Interviewer: The target is molybdopterin converting factor subunit 1 from Marinomonas.

Target sequence: MHKLDVVFFASLRESLGKEKVTIELDKVTSIEEIKQAVASLLDNPDPLFEEGIQASIDYNFARDSSKVDPESVKEVAFFPPVTGG

Starting antibody Fv: VH: EVQLQQSGAELVKPGASVKLSCTSSGFTGEDSVYQWVKQRPEEGLEWIGRIDNNDKSTKYDPKFQGKATITVDTSSNTAYLQLNSLTSEDTALYYCTRLVVRNLKEYLYWGQGTLVTVSA VL: DIQMTQSPASLSASVGETVTITCRASGNVDILLSWFQQKQGKSPQLLVYSASNLADGVPSRFSGSGSGTQYSLKINSLQPEDFGTYYCQHSARTPYTFGGGTKLEIK

Folding the sequences together gives this model.
Amino acid sequence: MHKLDVVFFASLRESLGKEKVTIELDKVTSIEEIKQAVASLLDNPDPLFEEGIQASIDYNFARDSSKVDPESVKEVAFFPPVTGG
Amino acid sequence: EVQLQQSGAELVKPGASVKLSCTSSGFTGEDSVYQWVKQRPEEGLEWIGRIDNNDKSTKYDPKFQGKATITVDTSSNTAYLQLNSLTSEDTALYYCTRLVVRNLKEYLYWGQGTLVTVSA
Amino acid sequence: DIQMTQSPASLSASVGETVTITCRASGNVDILLSWFQQKQGKSPQLLVYSASNLADGVPSRFSGSGSGTQYSLKINSLQPEDFGTYYCQHSARTPYTFGGGTKLEIK
């Protein structure tokens, strides 16, 4: 089992009331699967499912279908849409 | 193997308080959440509240604000539900649950329930 | 607060039939909906989380679906051990309200 930090930024962090959730995995997974999994641990997870929520893998932009290898990835982040680049 | 063991049945008088316990075993250091659920005899399920085992934050159904207090002692792996100012409406079976996420799967473990009977 | 309206309140069906139980939320719950089975005298057990994910050990004849405010639990090829009461519960935001339950009786 490897620990993965899932962090929340900007207005998403404020809406969720939480900066970070740590989960354990031992297999390659998708961003979408990680999103659903961390939602189980949040008290008000619904902002995480709003249209336009974006993700990153170790500071690189990712899609919901992007794969995360827990042996090499330390952090996944979710954040609101970029509004002005 | 994960297990949640709840404290024994309680017979209490109106106006008293009671503190129920829920001791878990078989967990590692992952983030988890305890919840408490009420079920009156022959009735449905009511969510009371939750406590985050890591940051100790709590949330309650408004109908249990002031009635219920949820705490956790991480050193003993025990969650507690304190019920205040007991009335006959509090006579129910009280379940604790512990939720963890492992390999992206949600695991929700239930205790066996603690019966609280409020009687003069 | 989000209220869950569960239907039917009771249901009688024969072994081998397919049944569907529904839950309607008074507001969007974004697939954050679970289904539970409670057998007489036992603790509830998780069947489905996140609308469609089967909990570990749950037979594949159970399936969940839905989005937004409308969700369903389907039981294919009903078995005698499926007798009990079924509850939905949302977890989109606190309080996590339960539906009123569906009592499933096998003919």

All structures here are modeled, so every effect on binding is a prediction rather than a measurement.

The first round changes H: valine 33 to isoleucine, leucine 99 to glutamate and asparagine 103 to histidine, plus L: aspartate 30 to leucine. What happens?

Designer: It ranks worse than the start, which remains the running best. Numbering runs sequentially along each chain, with H: for heavy, L: for light and no prefix for the target. H:His103 keeps a hydrogen bond to Asp26 but loses the asparagine's bonds to the backbone of Glu24 and Asp26. The H:Asp55 salt bridge to Lys18 also disappears. These losses may outweigh a new bridge between H:Arg50 and Asp43.

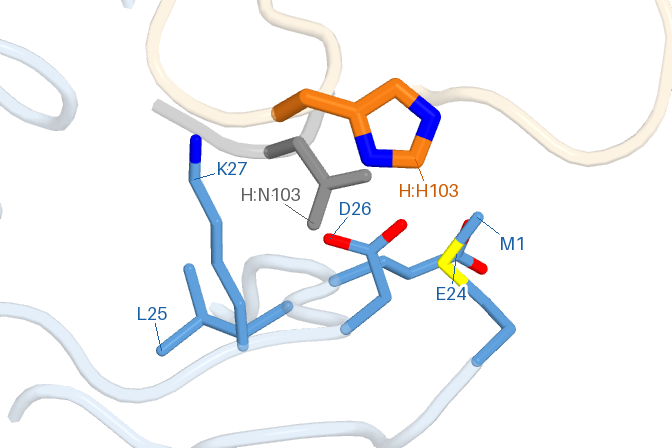
H: asparagine 103 to histidine, with the old side chain gray, the new one orange, and target residues including Glu24 and Asp26 blue. Each close-up shows one of several predicted models, with close polar atoms joined by dashes; the discussion ignores those that don't recur across predictions.

Interviewer: What about H: glycine 29 to tyrosine and arginine 50 to tyrosine, with L: leucine 32 to isoleucine and serine 91 to glutamate?

Designer: That ranks far worse, and its placement on the target is uncertain. Removing H:Arg50, which hydrogen-bonds to the backbone of Leu41 and Leu42, is one plausible cause.

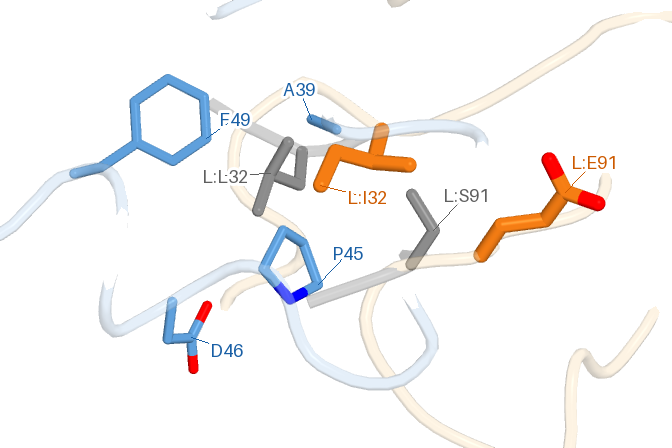
L: leucine 32 to isoleucine and serine 91 to glutamate, with target Pro45, Asp46 and Phe49.

Interviewer: And H: aspartate 31 to glutamate with glutamate 106 to leucine?

Designer: The pair is predicted to be helpful and becomes the running best. H:Asp31 only grazed the target, whereas the longer glutamate rests against Val21 and hydrogen-bonds to the Thr22 backbone. H:Leu106 gives up a hydrogen bond to Ser40 but stays in contact. Extra reach may explain the gain, though either substitution could be responsible.

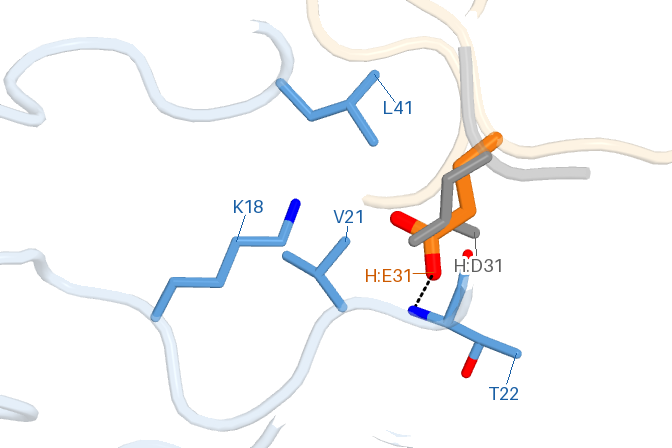
H: aspartate 31 to glutamate, with target Val21 and Thr22.

Interviewer: From there, how about H: leucine 99 to valine, with L: asparagine 53 to proline, serine 91 to glutamate and arginine 93 to histidine?

Designer: It underperforms badly in silico. The shorter H:Val99 nearly loses Ser40, and L:His93 offers Asp46 a hydrogen bond where arginine made a salt bridge. These modest changes don't fully explain so large a drop.

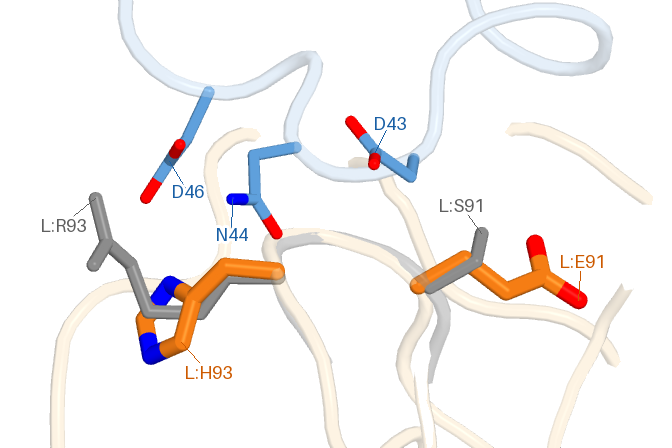
L: arginine 93 to histidine and serine 91 to glutamate, with target Asp43, Asn44 and Asp46.

Interviewer: What comes of H: arginine 50 to serine and aspartate 52 to glutamate?

Designer: A much weaker binder is expected, with no reliable model of the complex. Serine is probably too short to reach the backbone that arginine held, and glutamate, despite keeping the charge, may fit Lys18 less well than aspartate.

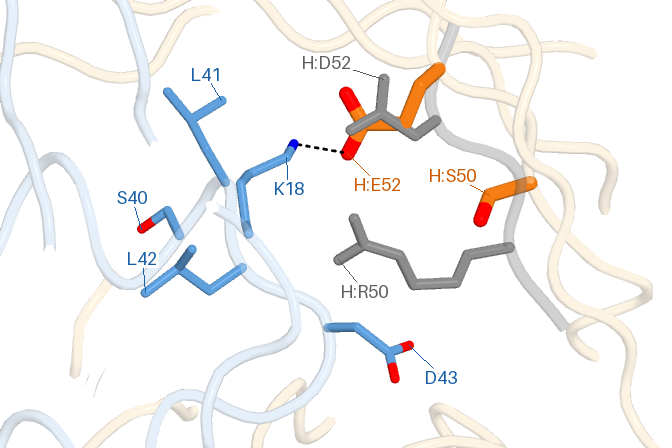
H: arginine 50 to serine and aspartate 52 to glutamate, with target Lys18, Leu41 and Leu42.

Interviewer: Next come H: glutamate 31 to leucine, valine 33 to leucine and leucine 99 to threonine, plus L: alanine 92 to isoleucine.

Designer: They are predicted to be very harmful. The replaced heavy-chain residues contacted Val21, Thr22, Leu41 and Ser40. Reshaping them together may spoil that fit, but the new arrangement is too uncertain to tell.

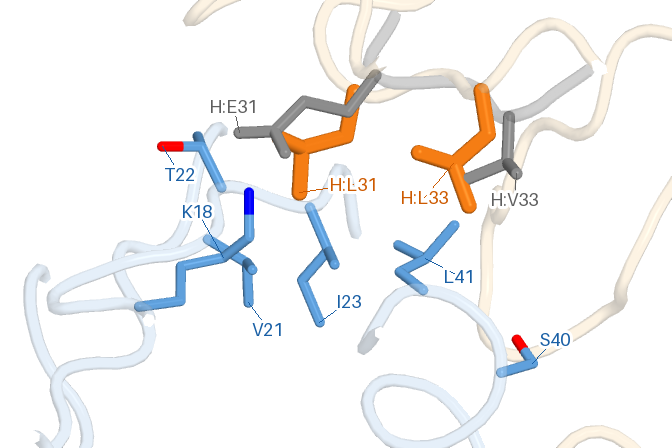
H: glutamate 31 to leucine and valine 33 to leucine, with target Val21, Thr22 and Leu41.

Interviewer: How about H: arginine 50 to threonine and aspartate 52 to tyrosine, with L: threonine 94 to asparagine and tyrosine 96 to lysine?

Designer: This round ranks far worse. H:Thr50 has no lasting contact, and L:Lys96 bonds to the backbone of Asp43 but no longer Leu42. H:Tyr52 lies against Leu41 through Asp43 at the cost of the Lys18 salt bridge. The added packing apparently cannot replace those polar contacts.

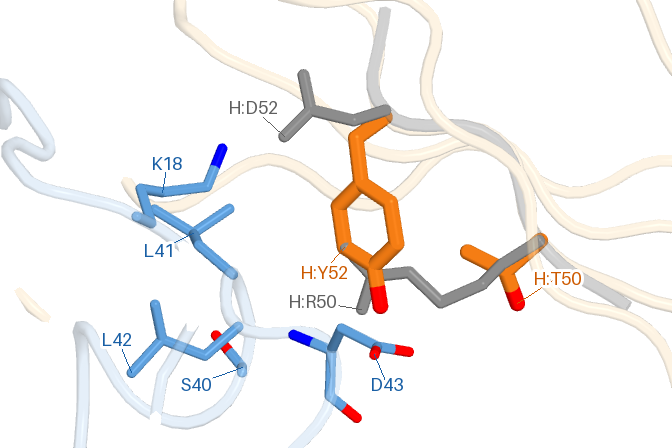
H: aspartate 52 to tyrosine and arginine 50 to threonine, with target Lys18 and Leu41 through Asp43.

Interviewer: And H: valine 101 to asparagine with leucine 104 to methionine?

Designer: They are expected to reduce affinity. H:Met104 touches the same residues as leucine: Leu25, Thr29, Ile34 and Ala37. H:Asn101 keeps Ala37 but loses Leu41, suggesting that a polar amide suits this nonpolar patch poorly. H:Asn103 also loses its backbone bond to Glu24.

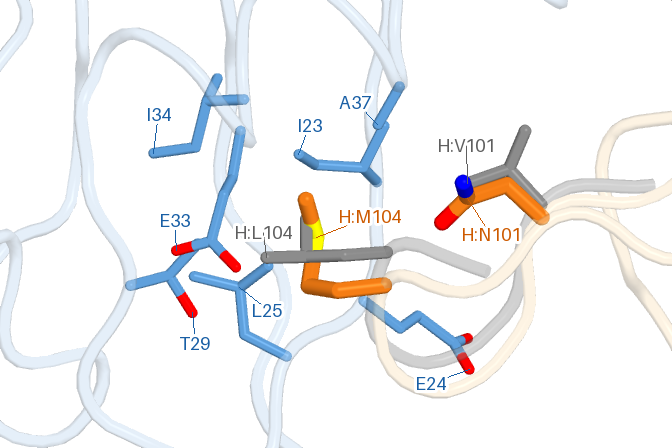
H: leucine 104 to methionine and valine 101 to asparagine, with target Leu25, Ile34 and Ala37.

Interviewer: What of H: leucine 99 to proline and leucine 104 to phenylalanine, with L: arginine 93 to glutamine and tyrosine 96 to proline?

Designer: The variant ranks far worse and cannot be placed reliably. Glutamine cannot keep the salt bridge to Asp46, and proline lacks the tyrosine hydroxyl suited to bonding with target backbone. The prolines may also distort their loops.

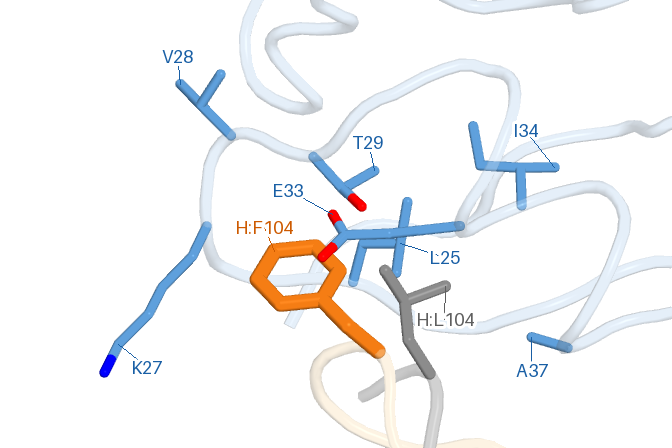
H: leucine 104 to phenylalanine, with target Leu25, Thr29, Ile34 and Ala37.

Interviewer: Then H: glutamate 31 to aspartate, with L: aspartate 30 to asparagine, isoleucine 31 to asparagine and tyrosine 96 to phenylalanine?

Designer: Predicted affinity falls sharply. Without the hydroxyl, L:Phe96 still touches Asp43 but loses the hydrogen bonds to Leu42 and Asp43. L:Asn31 lets go of Gln36. H:Asp31 keeps the Val21 and Thr22 contacts here, so glutamate's length isn't essential for them, and the light-chain losses seem the likelier cause.

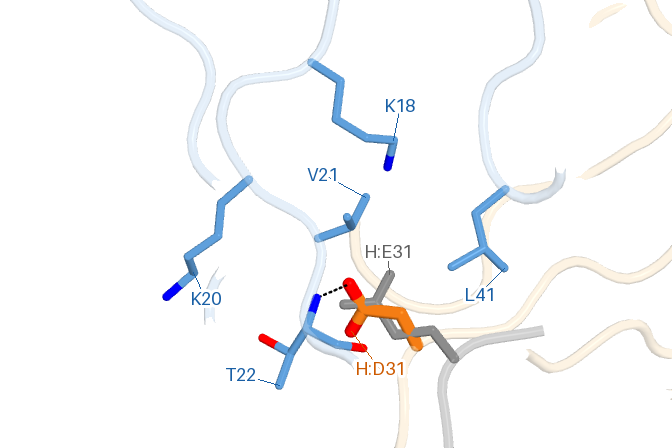
H: glutamate 31 to aspartate, with target Val21 and Thr22.

Interviewer: How do H: leucine 104 to asparagine and L: tyrosine 96 to serine fare?

Designer: They underperform severely in silico, leaving the binding geometry unresolved. Asparagine is presumably a poor partner for hydrophobic Leu25 and Ile34, while serine likely falls short of the backbone that tyrosine reached.

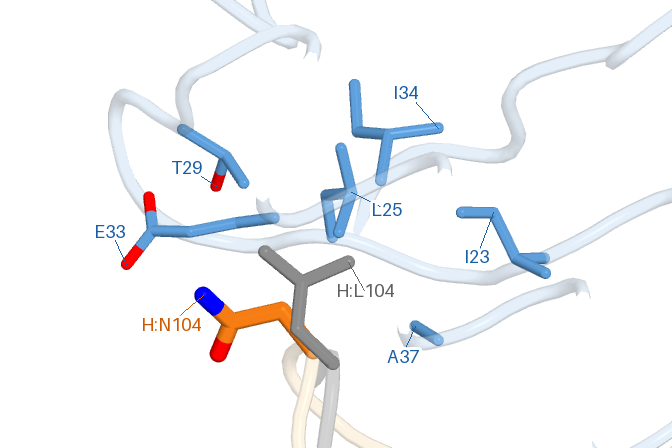
H: leucine 104 to asparagine, with target Leu25, Ile34 and Ala37.

Interviewer: And H: asparagine 103 to histidine with L: serine 91 to glutamate?

Designer: That ranks worse. H:His103 merely leans on Asp26, losing the hydrogen bonds to Glu24 and Asp26 and the packing against Met1 and Leu25. L:Glu91 just brushes Pro45, as serine did. As in the first round, the compact asparagine seems the better fit.

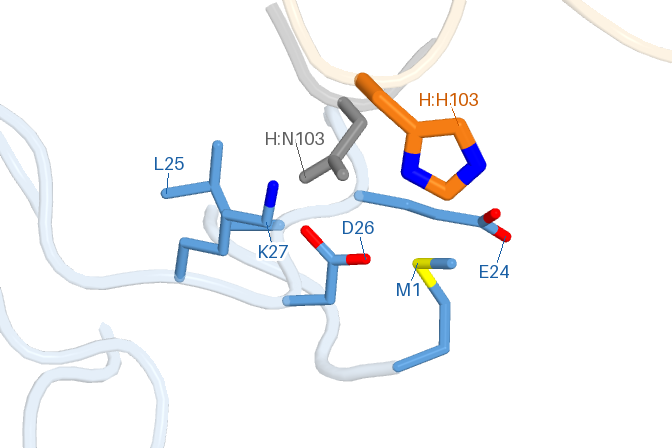
H: asparagine 103 to histidine, with target Met1, Glu24, Leu25 and Asp26.

Interviewer: What about H: valine 33 to proline, arginine 50 to serine and aspartate 55 to tyrosine, plus L: isoleucine 31 to threonine?

Designer: It is expected to be a far weaker binder. No trustworthy complex emerges, but losing both the H:Arg50 hydrogen bonds and the H:Asp55 charge beside Lys18 could account for it.

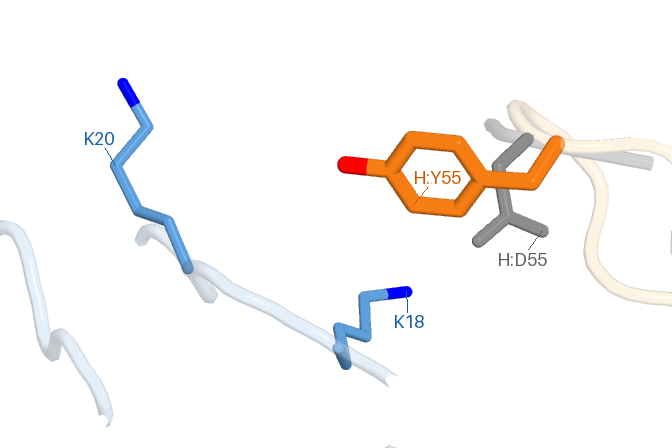
H: aspartate 55 to tyrosine, overlaid on the earlier design's pose, with target Lys18 and Lys20.

Interviewer: And L: aspartate 30 to lysine, asparagine 53 to lysine, alanine 92 to valine and arginine 93 to lysine?

Designer: This set outperforms the running best in silico and is carried forward. L:Lys30 keeps the Phe49 contact and adds salt bridges to Asp46 and Glu50. L:Lys53 pairs with Glu33, where asparagine only skimmed Gln36. L:Val92 retains its backbone bond to Asp46 and adds packing there, while L:Lys93 gives up arginine's bridge to that residue. Better placement of positive charge against this acidic surface probably helps, although no substitution is isolated.

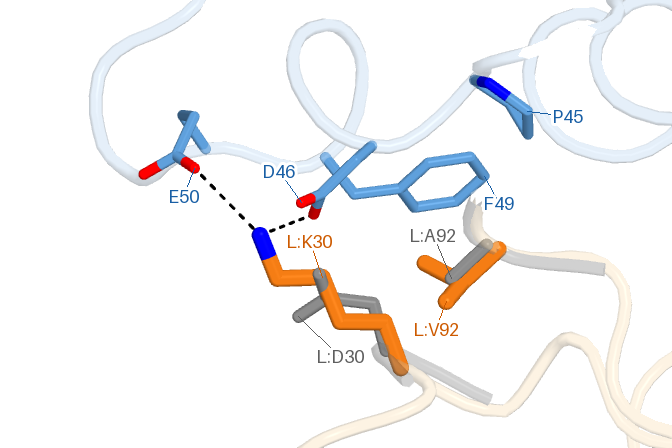
L: aspartate 30 to lysine and alanine 92 to valine, with target Asp46, Phe49 and Glu50.

Interviewer: On that design, what do H: aspartate 52 to tyrosine and L: lysine 30 to methionine do?

Designer: They are expected to reduce affinity greatly. L:Met30 preserves the packing but cannot form salt bridges with Asp46 or Glu50. H:Tyr52 trades its Lys18 bridge for packing and bonds to target backbone, while H:Arg50 loses its bond to Leu41. Charge pairing appears to matter at one or both sites.

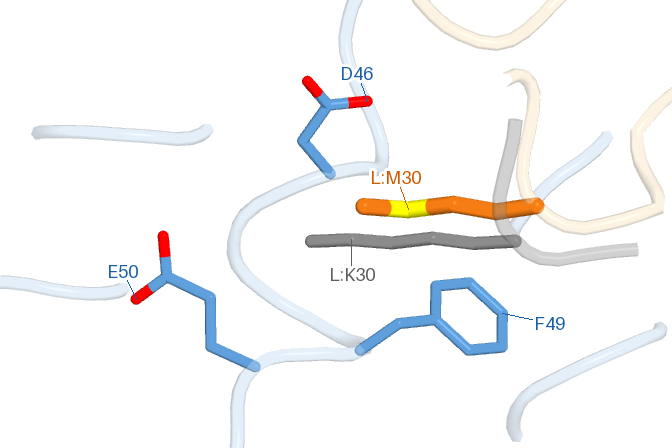
L: lysine 30 to methionine, with target Asp46, Phe49 and Glu50.

Interviewer: How about L: serine 50 to tyrosine and valine 92 to tyrosine?

Designer: The pair is predicted to be harmful. L:Tyr50 gains contacts with Gln36 and Ser40, and L:Tyr92 spreads over Pro45, Asp46 and Phe49. However, its hydrogen bond to Asp46 is no longer backbone to backbone, and heavy-chain contacts with Ala37, Ser40 and Leu41 are lost. The bulky rings may nudge the heavy chain out of position.

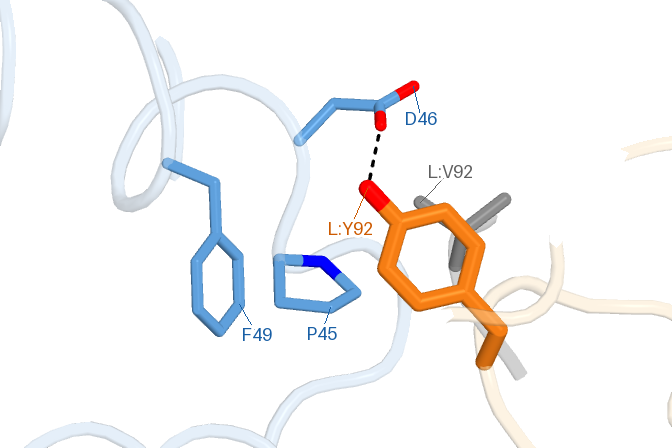
L: valine 92 to tyrosine, with target Pro45, Asp46 and Phe49.

Interviewer: Which design is best overall?

Designer: The one combining H:Glu31 and H:Leu106 with L:Lys30, L:Lys53, L:Val92 and L:Lys93. It ranks far better than the start, and its interface is modeled with confidence.

Final sequence: VH: EVQLQQSGAELVKPGASVKLSCTSSGFTGEESVYQWVKQRPEEGLEWIGRIDNNDKSTKYDPKFQGKATITVDTSSNTAYLQLNSLTSEDTALYYCTRLVVRNLKLYLYWGQGTLVTVSA VL: DIQMTQSPASLSASVGETVTITCRASGNVKILLSWFQQKQGKSPQLLVYSASKLADGVPSRFSGSGSGTQYSLKINSLQPEDFGTYYCQHSVKTPYTFGGGTKLEIK

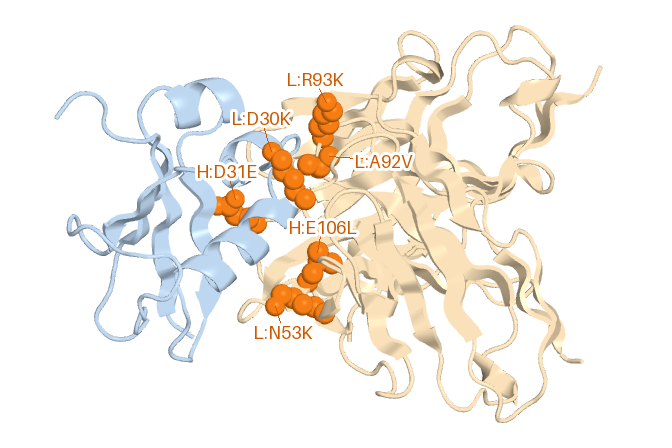
The whole final complex, with the target pale blue, the binder pale orange and side chains that differ from the start as orange spheres.

Interviewer: What does this target want from a binder?

Designer: Substitutions always came in groups, so each preference is an inference. The predictions favor long hydrogen-bond donors, H:Arg50 and L:Tyr96, against the backbone of Leu41 through Asp43, and a compact amide, H:Asn103, along Glu24 through Asp26. They favor aliphatic side chains on the nonpolar patch: H:Val101 on Ala37 and Leu41, and H:Leu104 against Leu25 and Ile34. They also favor complementary charges, with H:Asp52 and H:Asp55 facing Lys18, L:Lys30 facing Asp46 and Glu50, and L:Lys53 facing Glu33. A modest side chain such as L:Val92 preserves the backbone pairing with Asp46.

They disfavor shortening those donors, making the hydrophobic contacts polar, and giving up salt bridges or backbone bonds for bulky aromatic rings, even when the rings add contacts of their own.